Researcher: The surface this nanobody covers combines helices, strands and loops, with exposed hydrophobic side chains among lysines and arginines. It belongs to the ribonuclease P protein component from Pseudomonadota.

Target sequence: MSNHFGRHKRLLSASDYRVVFSGASLRAGQNEFLLLARSNNCGHHRLGLAVAKKHVRHATQRNRIKRGAREAFRHLPDSEPGLDIIFLTRPGAAKTSNDVYTRDLPRQLQRLCSKAAVQADTPS

Starting nanobody: QVQLQESGGGLVQAGSSLRLACAATGSTLDIISMGWYRQAPGKQRGMVAIIYIAGFTEYADSVKGRFTISRDNAKNTVYLQMNSLKPEDTATYYCHASVLRKVGGDFEVDGYWGQGTQVTVSS

Folding the sequences together gives this model.
């Protein structure tokens, strides 16, 4: 078992996902994927995956995307605030490219964290 | 497990407006987005508009500024307001719901479709 992507770094239940889907205040993304996020109180980032069958029909390709997204997230440095992040596929995901998940997704994850830091510093 | 019922289609003249509705019933707690797709004869079904339960929306370029998707949370219903209709908007319009499903230790998204409602725009 990997300590770096263990259970504490994952959204584990449908309830965890619903909280992010209904309360997300942050997003980033491109044609292949969307990231939705909200702040958490866990002191670290957590990831949930929501790969759509209508975008990626073959299970082997969906598993490859999940692995790529987990790997990108595993390299995301901790930052404040901790975020609960959902990775969603978009229609562009049907044409898989490793560069999307090895290059673009890490950049978009960092953008998300930067937006969260600005949001946390702004009084409501 | 989710059932979708569309309504509001019809025959109208170019420049007119229509409002489509789609009501979701069944196991609706795990719906994460709803939207509209359309298919003209001989064409593939294409996305028109999506609304996520957090309120974010997406539109096809061909309908931006003319169509507005909205959601009534209390009734699990989404609406598509279609303004400035053109003959090329003629199609069967299908409601779609994206539903979260647990697969092993992960989650995936399944899709459910309505039966479709016809929109015909005459010149």
């Amino acid at each position: 078992m990997s300590n770096h992507f263990g259970r504490h770094k994952r959204l584990l239940s449908a309830s965890d996902y619903r909280v992010v889907f209904s309360g997300a205040s942050l997003r980033a993304g491109q044609n292949e994927f969307l990231l939705l996020a909200r702040s958490n109180n866990c002191g670290h980032h957590r990831l949930g995956l929501a790969v759509a069958k209508k975008h990626v029909r073959h299970a082997t390709q969906r598993n490859r995307i999940k692995r790529g997204a987990r790997e990108a997230f595993r390299h995301l440095p901790d930052s404040e605030p901790g975020l609960d992040i959902i990775f969603l596929t978009r229609p562009g995901a049907a044409k898989t490219s490793n560069d999307v998940y090895t290059r673009d997704l890490p950049r978009q994850l960092q953008r998300l964290c930067s937006k969260a830091a600005v949001q946390a510093d702004t009084p409501s | 497990q989710v059932q979708l019922q569309e309504s509001g289609g019809g025959l109208v003249q170019a420049g007119s407006s229509l409002r489509l509705a789609c009501a979701a019933t069944g196991s609706t707690l795990d719906i994460i987005s709803m939207g509209w797709y359309r298919q003209a004869p001989g064409k593939q079904r294409g996305m028109v508009a999506i609304i996520y339960i957090a309120g974010f929306t997406e539109y096809a370029d061909s309908v931006k500024g003319r169509f507005t998707i909205s959601r009534d949370n209390a009734k699990n219903t989404v609406y598509l307001q279609m303004n400035s209709l053109k003959p090329e908007d003629t199609a069967t319009y299908y409601c779609h719901a994206s539903v979260l499903r647990k697969v092993g230790g992960d989650f995936e998204v399944d899709g459910y479709w309505g039966q479709g409602t016809q929109v015909t725009v005459s010149s």

Modeller: All structures and binding changes here are computed by a model of the complex, not measured. Numbering runs sequentially along each chain, with no antibody scheme.

Researcher: The first trial is E108V, in the binder's CDR3. The glutamate forms salt bridges with target R62 and K66. What happens?

Modeller: Predicted affinity decreases, so the starting design remains the running best. Valine only grazes target V51, and hydrogen bonds from binder S98 and V109 also go. This basic patch probably needs an acidic partner.

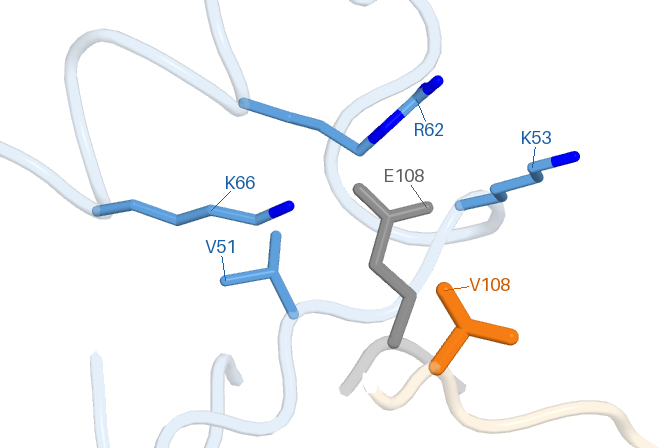
E108V beside target V51, K53, R62 and K66, with the old side chain gray, the new one orange and target residues blue. Each close-up shows one of several predicted models, with close polar atoms joined by dashes; the description keeps to bonds found in a majority of the models.

Researcher: What about L100V, also in CDR3? The leucine rests against target Y17.

Modeller: It is predicted to impair binding and is dropped. Valine touches target F21 instead, while binder E108 shifts toward target K53. The shorter side chain may be unable to reach Y17.

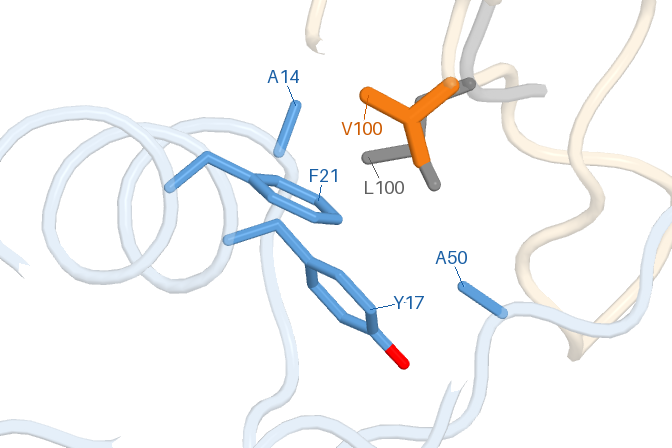
L100V with target A14, Y17, F21 and A50.

Researcher: Next, I53Y comes with D110F. Binder I53, in CDR2, lies against target F21 and S22, and D110, in CDR3, pairs with target K53.

Modeller: The pair is predicted to be harmful and is not kept. Tyrosine retains the isoleucine's partners, but phenylalanine only brushes target K53, and binder E108 loses target R62. Lost charge pairing could be the cause, though the mutations can't be judged separately.

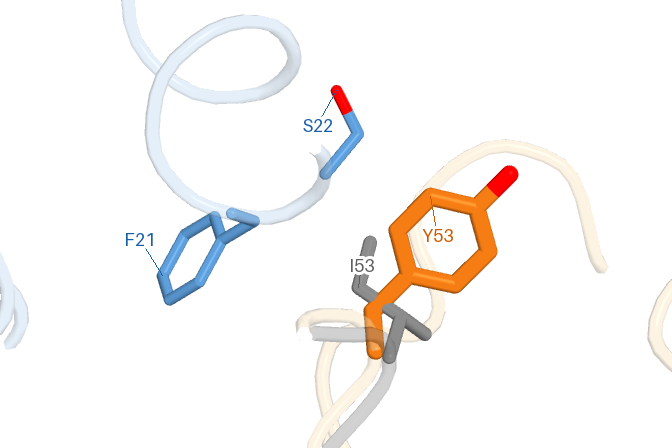
I53Y with target F21 and S22.

Researcher: And F107L? This CDR3 phenylalanine nestles against target L12, S13, A14 and Y17.

Modeller: Predicted affinity decreases sharply, so F107 stays. The model can't place this variant with confidence, which leaves no new contacts to interpret. The broad, flat ring may provide an anchor that leucine can't.

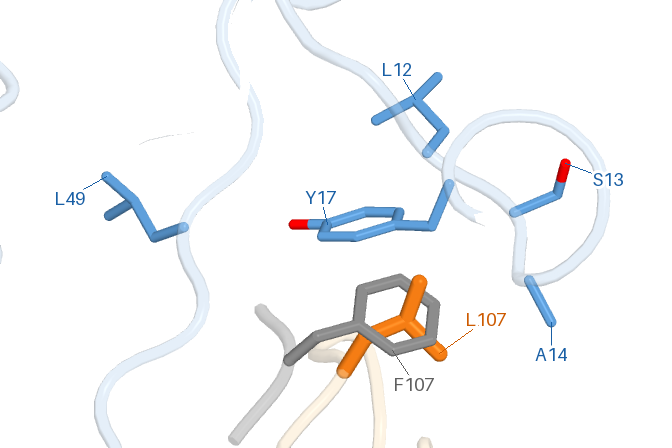
F107L with target L12, S13, A14, Y17 and L49.

Researcher: In CDR3, V109 touches target A50 and A52, and its backbone hydrogen-bonds to the backbones of target V51 and K53. How does V109T fare?

Modeller: It is predicted to improve binding and becomes the running best. Threonine keeps the backbone bonds without the alanine contacts, and binder F107 gains backbone bonds to target L49 and V51. Binder S98 and D106 lose a hydrogen bond and a salt bridge, respectively. Threonine favors extended backbones, and may let the loop lie better along the target strand.

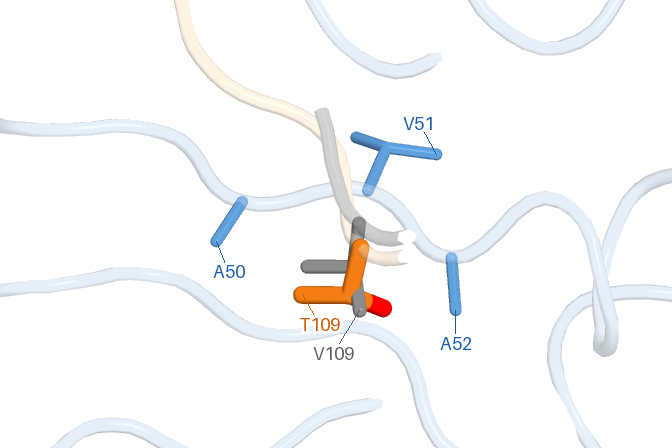
V109T with target A50, V51 and A52.

Researcher: On that design, what does F107W do? The phenylalanine now meets target S13, A14 and Y17, besides making those backbone bonds.

Modeller: A decrease in affinity is predicted, and it is set aside. Tryptophan keeps those neighbors and hydrogen-bonds to the backbone of target L12, but the bonds to L49 and V51 vanish, and binder E108 packs less well. The larger ring may push the loop out of position.

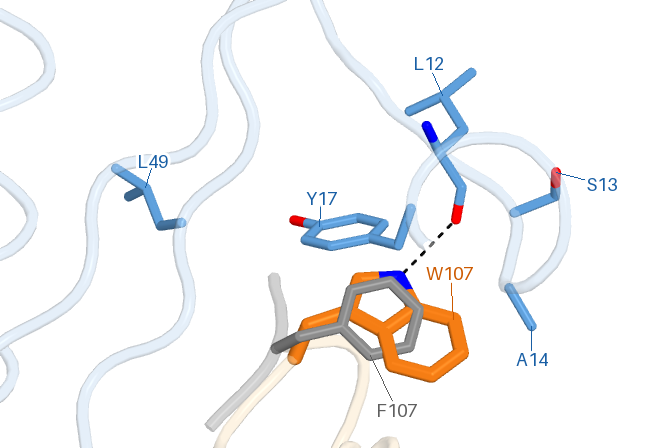
F107W with target L12, S13, A14, Y17 and L49.

Researcher: Then D106E, in CDR3. The aspartate leans on target K66 and forms a salt bridge with target R70.

Modeller: That is predicted to be harmless, with no clear gain, so the running best is unchanged. Glutamate pairs with K66 instead of R70. Elsewhere, binder E58 gains target R27, while binder F107 loses its bond to target L49. The exchanges seem to balance.

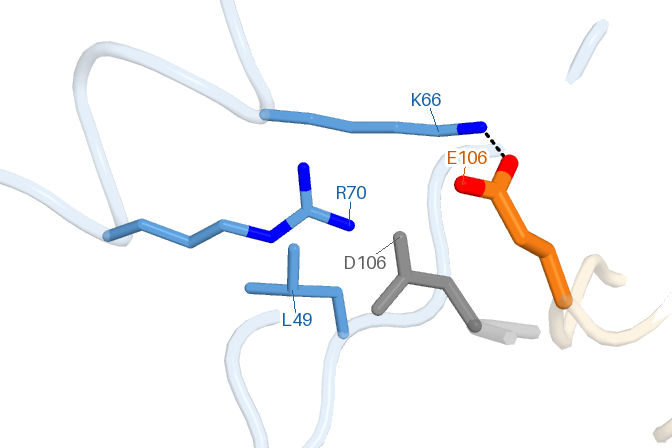
D106E with target L49, K66 and R70.

Researcher: G105L and D110G change CDR3 together. G105 has no lasting target contact, and D110 now only skims target K53.

Modeller: They are predicted to impair binding, and neither is carried forward. Leucine just reaches target R10, the new glycine has no stable partner, and binder F107 loses its backbone bonds to target L49 and V51. Removing one glycine and adding another may reshape the loop, but either mutation could be responsible.

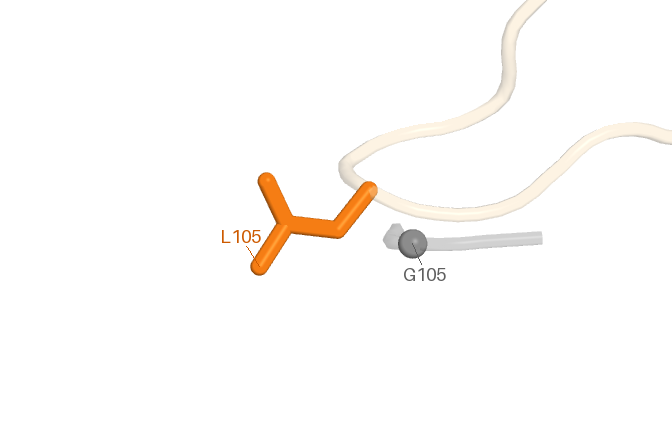
G105L, with no target residue near enough to be drawn.

Researcher: What about I53K, where the binder's isoleucine contacts target F21 and S22?

Modeller: Predicted affinity increases, and I53K joins V109T in the running best. Lysine's carbon chain stays against F21, while the S22 contact goes. No new interaction appears, so the contacts don't explain the gain.

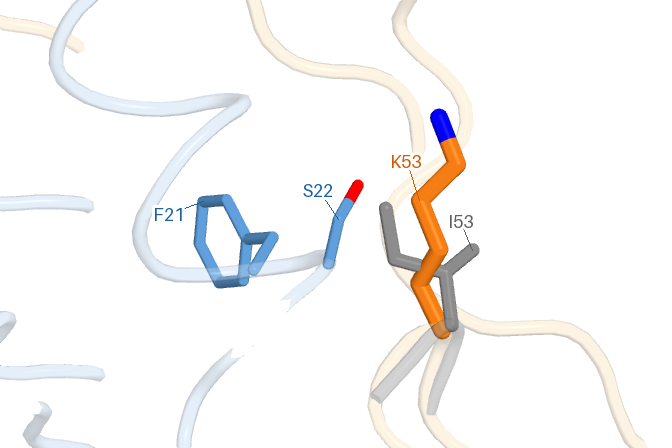
I53K with target F21 and S22.

Researcher: The next trial combines L100Y and T109I. Binder L100 now touches both target Y17 and F21, and T109 bonds through its backbone to target V51 and K53.

Modeller: The combination is predicted to be very harmful and is discarded. Tyrosine keeps F21 and hydrogen-bonds to target R18 and the A14 backbone, but leaves Y17. Isoleucine touches target A50 and A52 but loses the backbone bonds. Either loss could matter, and the new contacts apparently don't compensate.

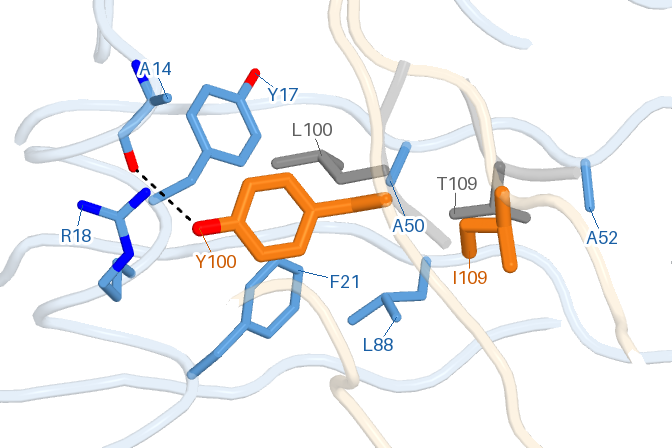
L100Y and T109I with target A14, Y17, R18, F21, A50, A52 and L88.

Researcher: G111, in CDR3, has no consistent contact with the target. What comes of G111D?

Modeller: Predicted affinity stays about level, so the glycine remains. Aspartate forms a salt bridge with target K54, but binder Y37 loses its hydrogen bond to that lysine. One partner may simply replace another.

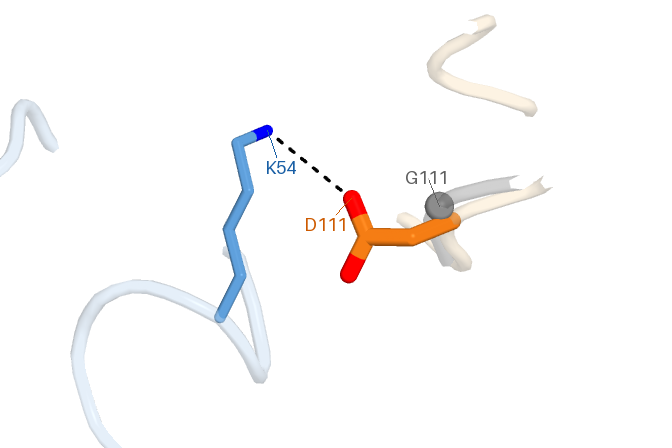
G111D with target K54.

Researcher: Now D106S with F107Q. Binder D106 contacts target K66 and R70, while F107 sits against target S13, A14 and Y17 and bonds to the L49 backbone.

Modeller: A large decrease in affinity is predicted, so both are dropped. Serine hydrogen-bonds to K66, but the R70 salt bridge is gone. Glutamine keeps Y17 and the backbone bond, yet loses S13 and A14. Removing both a charge and a ring probably weakens this stretch, in unknown shares.

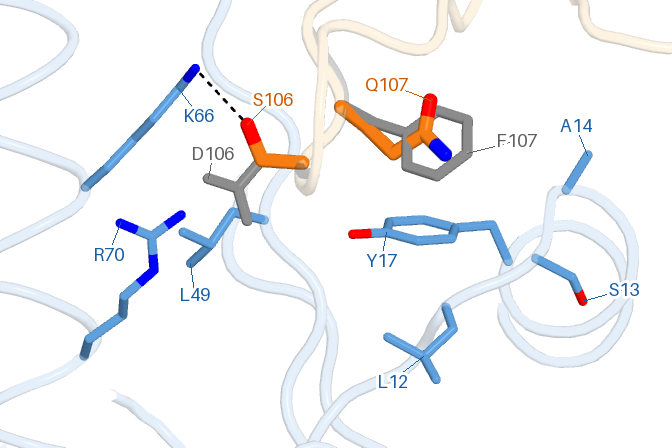
D106S and F107Q with target L12, S13, A14, Y17, L49, K66 and R70.

Researcher: And D106K alone, replacing the aspartate that meets target K66 and R70?

Modeller: It is predicted to impair binding severely and is not kept. Lysine finds no steady partner, and binder E108 loses its salt bridge to target R62, although F107 and T109 pick up some packing. Repulsion from the basic patch is the likely reason.

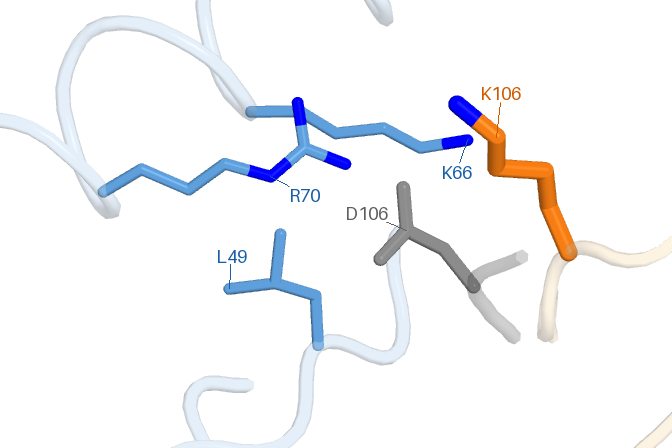
D106K with target L49, K66 and R70.

Researcher: What does D110P do? The aspartate has only a glancing contact with target K53.

Modeller: The prediction is that it is harmless, and the running best stands. Proline brushes target K54. Binder E58 and D106 gain salt bridges and T109 gains a backbone bond, while binder Y37 and K53 lose contacts. The aspartate's charge seems dispensable in this design.

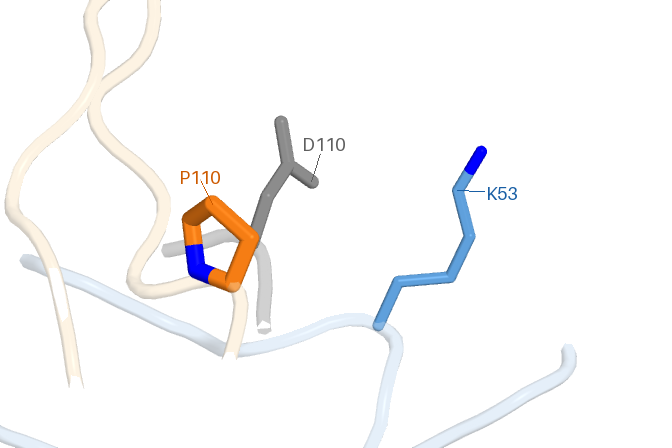
D110P with target K53.

Researcher: How about L100I, with the leucine lying against target Y17 and F21?

Modeller: Predicted affinity hardly changes, and leucine is retained. Isoleucine touches both rings, with some contacts shifting elsewhere. Unlike valine, it matches leucine in size, which may be what reaching Y17 takes.

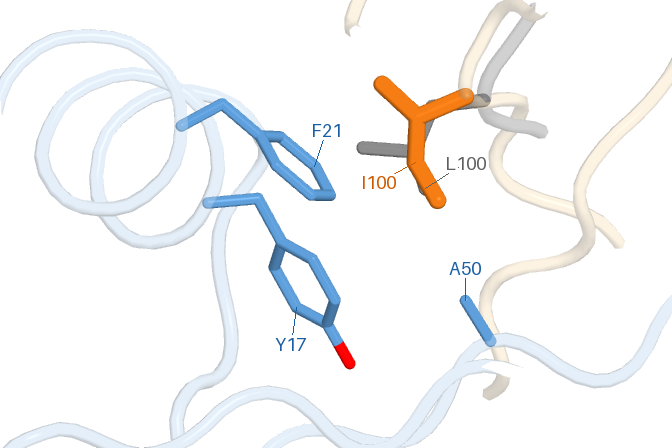
L100I with target Y17, F21 and A50.

Researcher: Y52W comes with D106E. Binder Y52, in CDR2, touches target L34, and D106 meets target K66 and R70.

Modeller: Together they are predicted to be helpful, and both enter the running best. Tryptophan spreads across target L34, L36 and L88, and glutamate forms salt bridges with both K66 and R70, though binder Y37 loses its bond to target K54. D106E alone was neutral in an earlier design, which suggests the wider hydrophobic contact matters. However, Y52W is never tried alone, so the gain belongs to the pair.

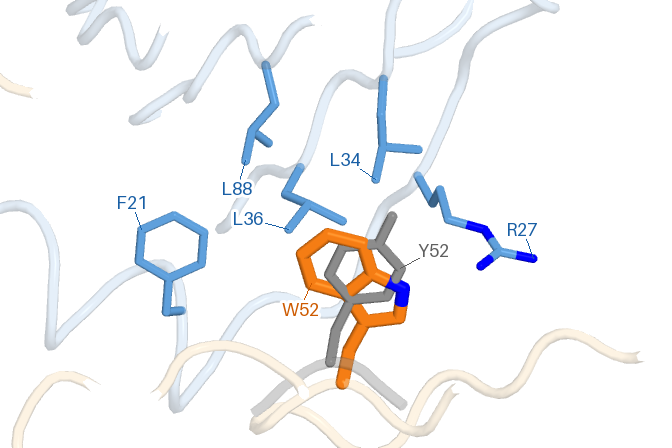
Y52W with target F21, R27, L34, L36 and L88.

Researcher: Which design is best overall?

Modeller: The one carrying Y52W, I53K, D106E and V109T. Its predicted binding is far better than the starting design's, and the interface is modelled with confidence.

Final nanobody: QVQLQESGGGLVQAGSSLRLACAATGSTLDIISMGWYRQAPGKQRGMVAIIWKAGFTEYADSVKGRFTISRDNAKNTVYLQMNSLKPEDTATYYCHASVLRKVGGEFETDGYWGQGTQVTVSS

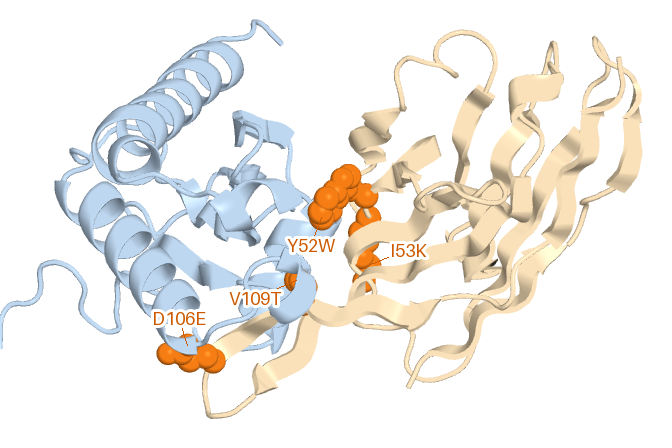
The whole final complex, with the target pale blue, the binder pale orange and side chains that differ from the start shown as orange spheres.

Researcher: So what does this target want from a binder?

Modeller: The predictions favor well-fitted hydrophobic side chains flanked by acids. They prefer phenylalanine at binder 107, against target S13, A14 and Y17, and leucine or isoleucine at binder 100, across target Y17 and F21. Tryptophan at binder 52 covers the target's strand leucines, beside binder F56. Threonine is favored at binder 109, possibly for backbone pairing, and lysine at binder 53, for unclear reasons.

Acids suit binder 106, facing target K66 and R70, and binder 108, near target R62, although that contact is not evident in the final model. Binder D30 pairs with target R18, and binder E58 with target R27 and R90, but neither is varied.

The predictions argue against a positive charge at binder 106, valine at 100 or 108, and a smaller or larger replacement for F107. They also suggest that a new contact is worth little when it displaces an existing one or disturbs CDR3's backbone bonds to the target.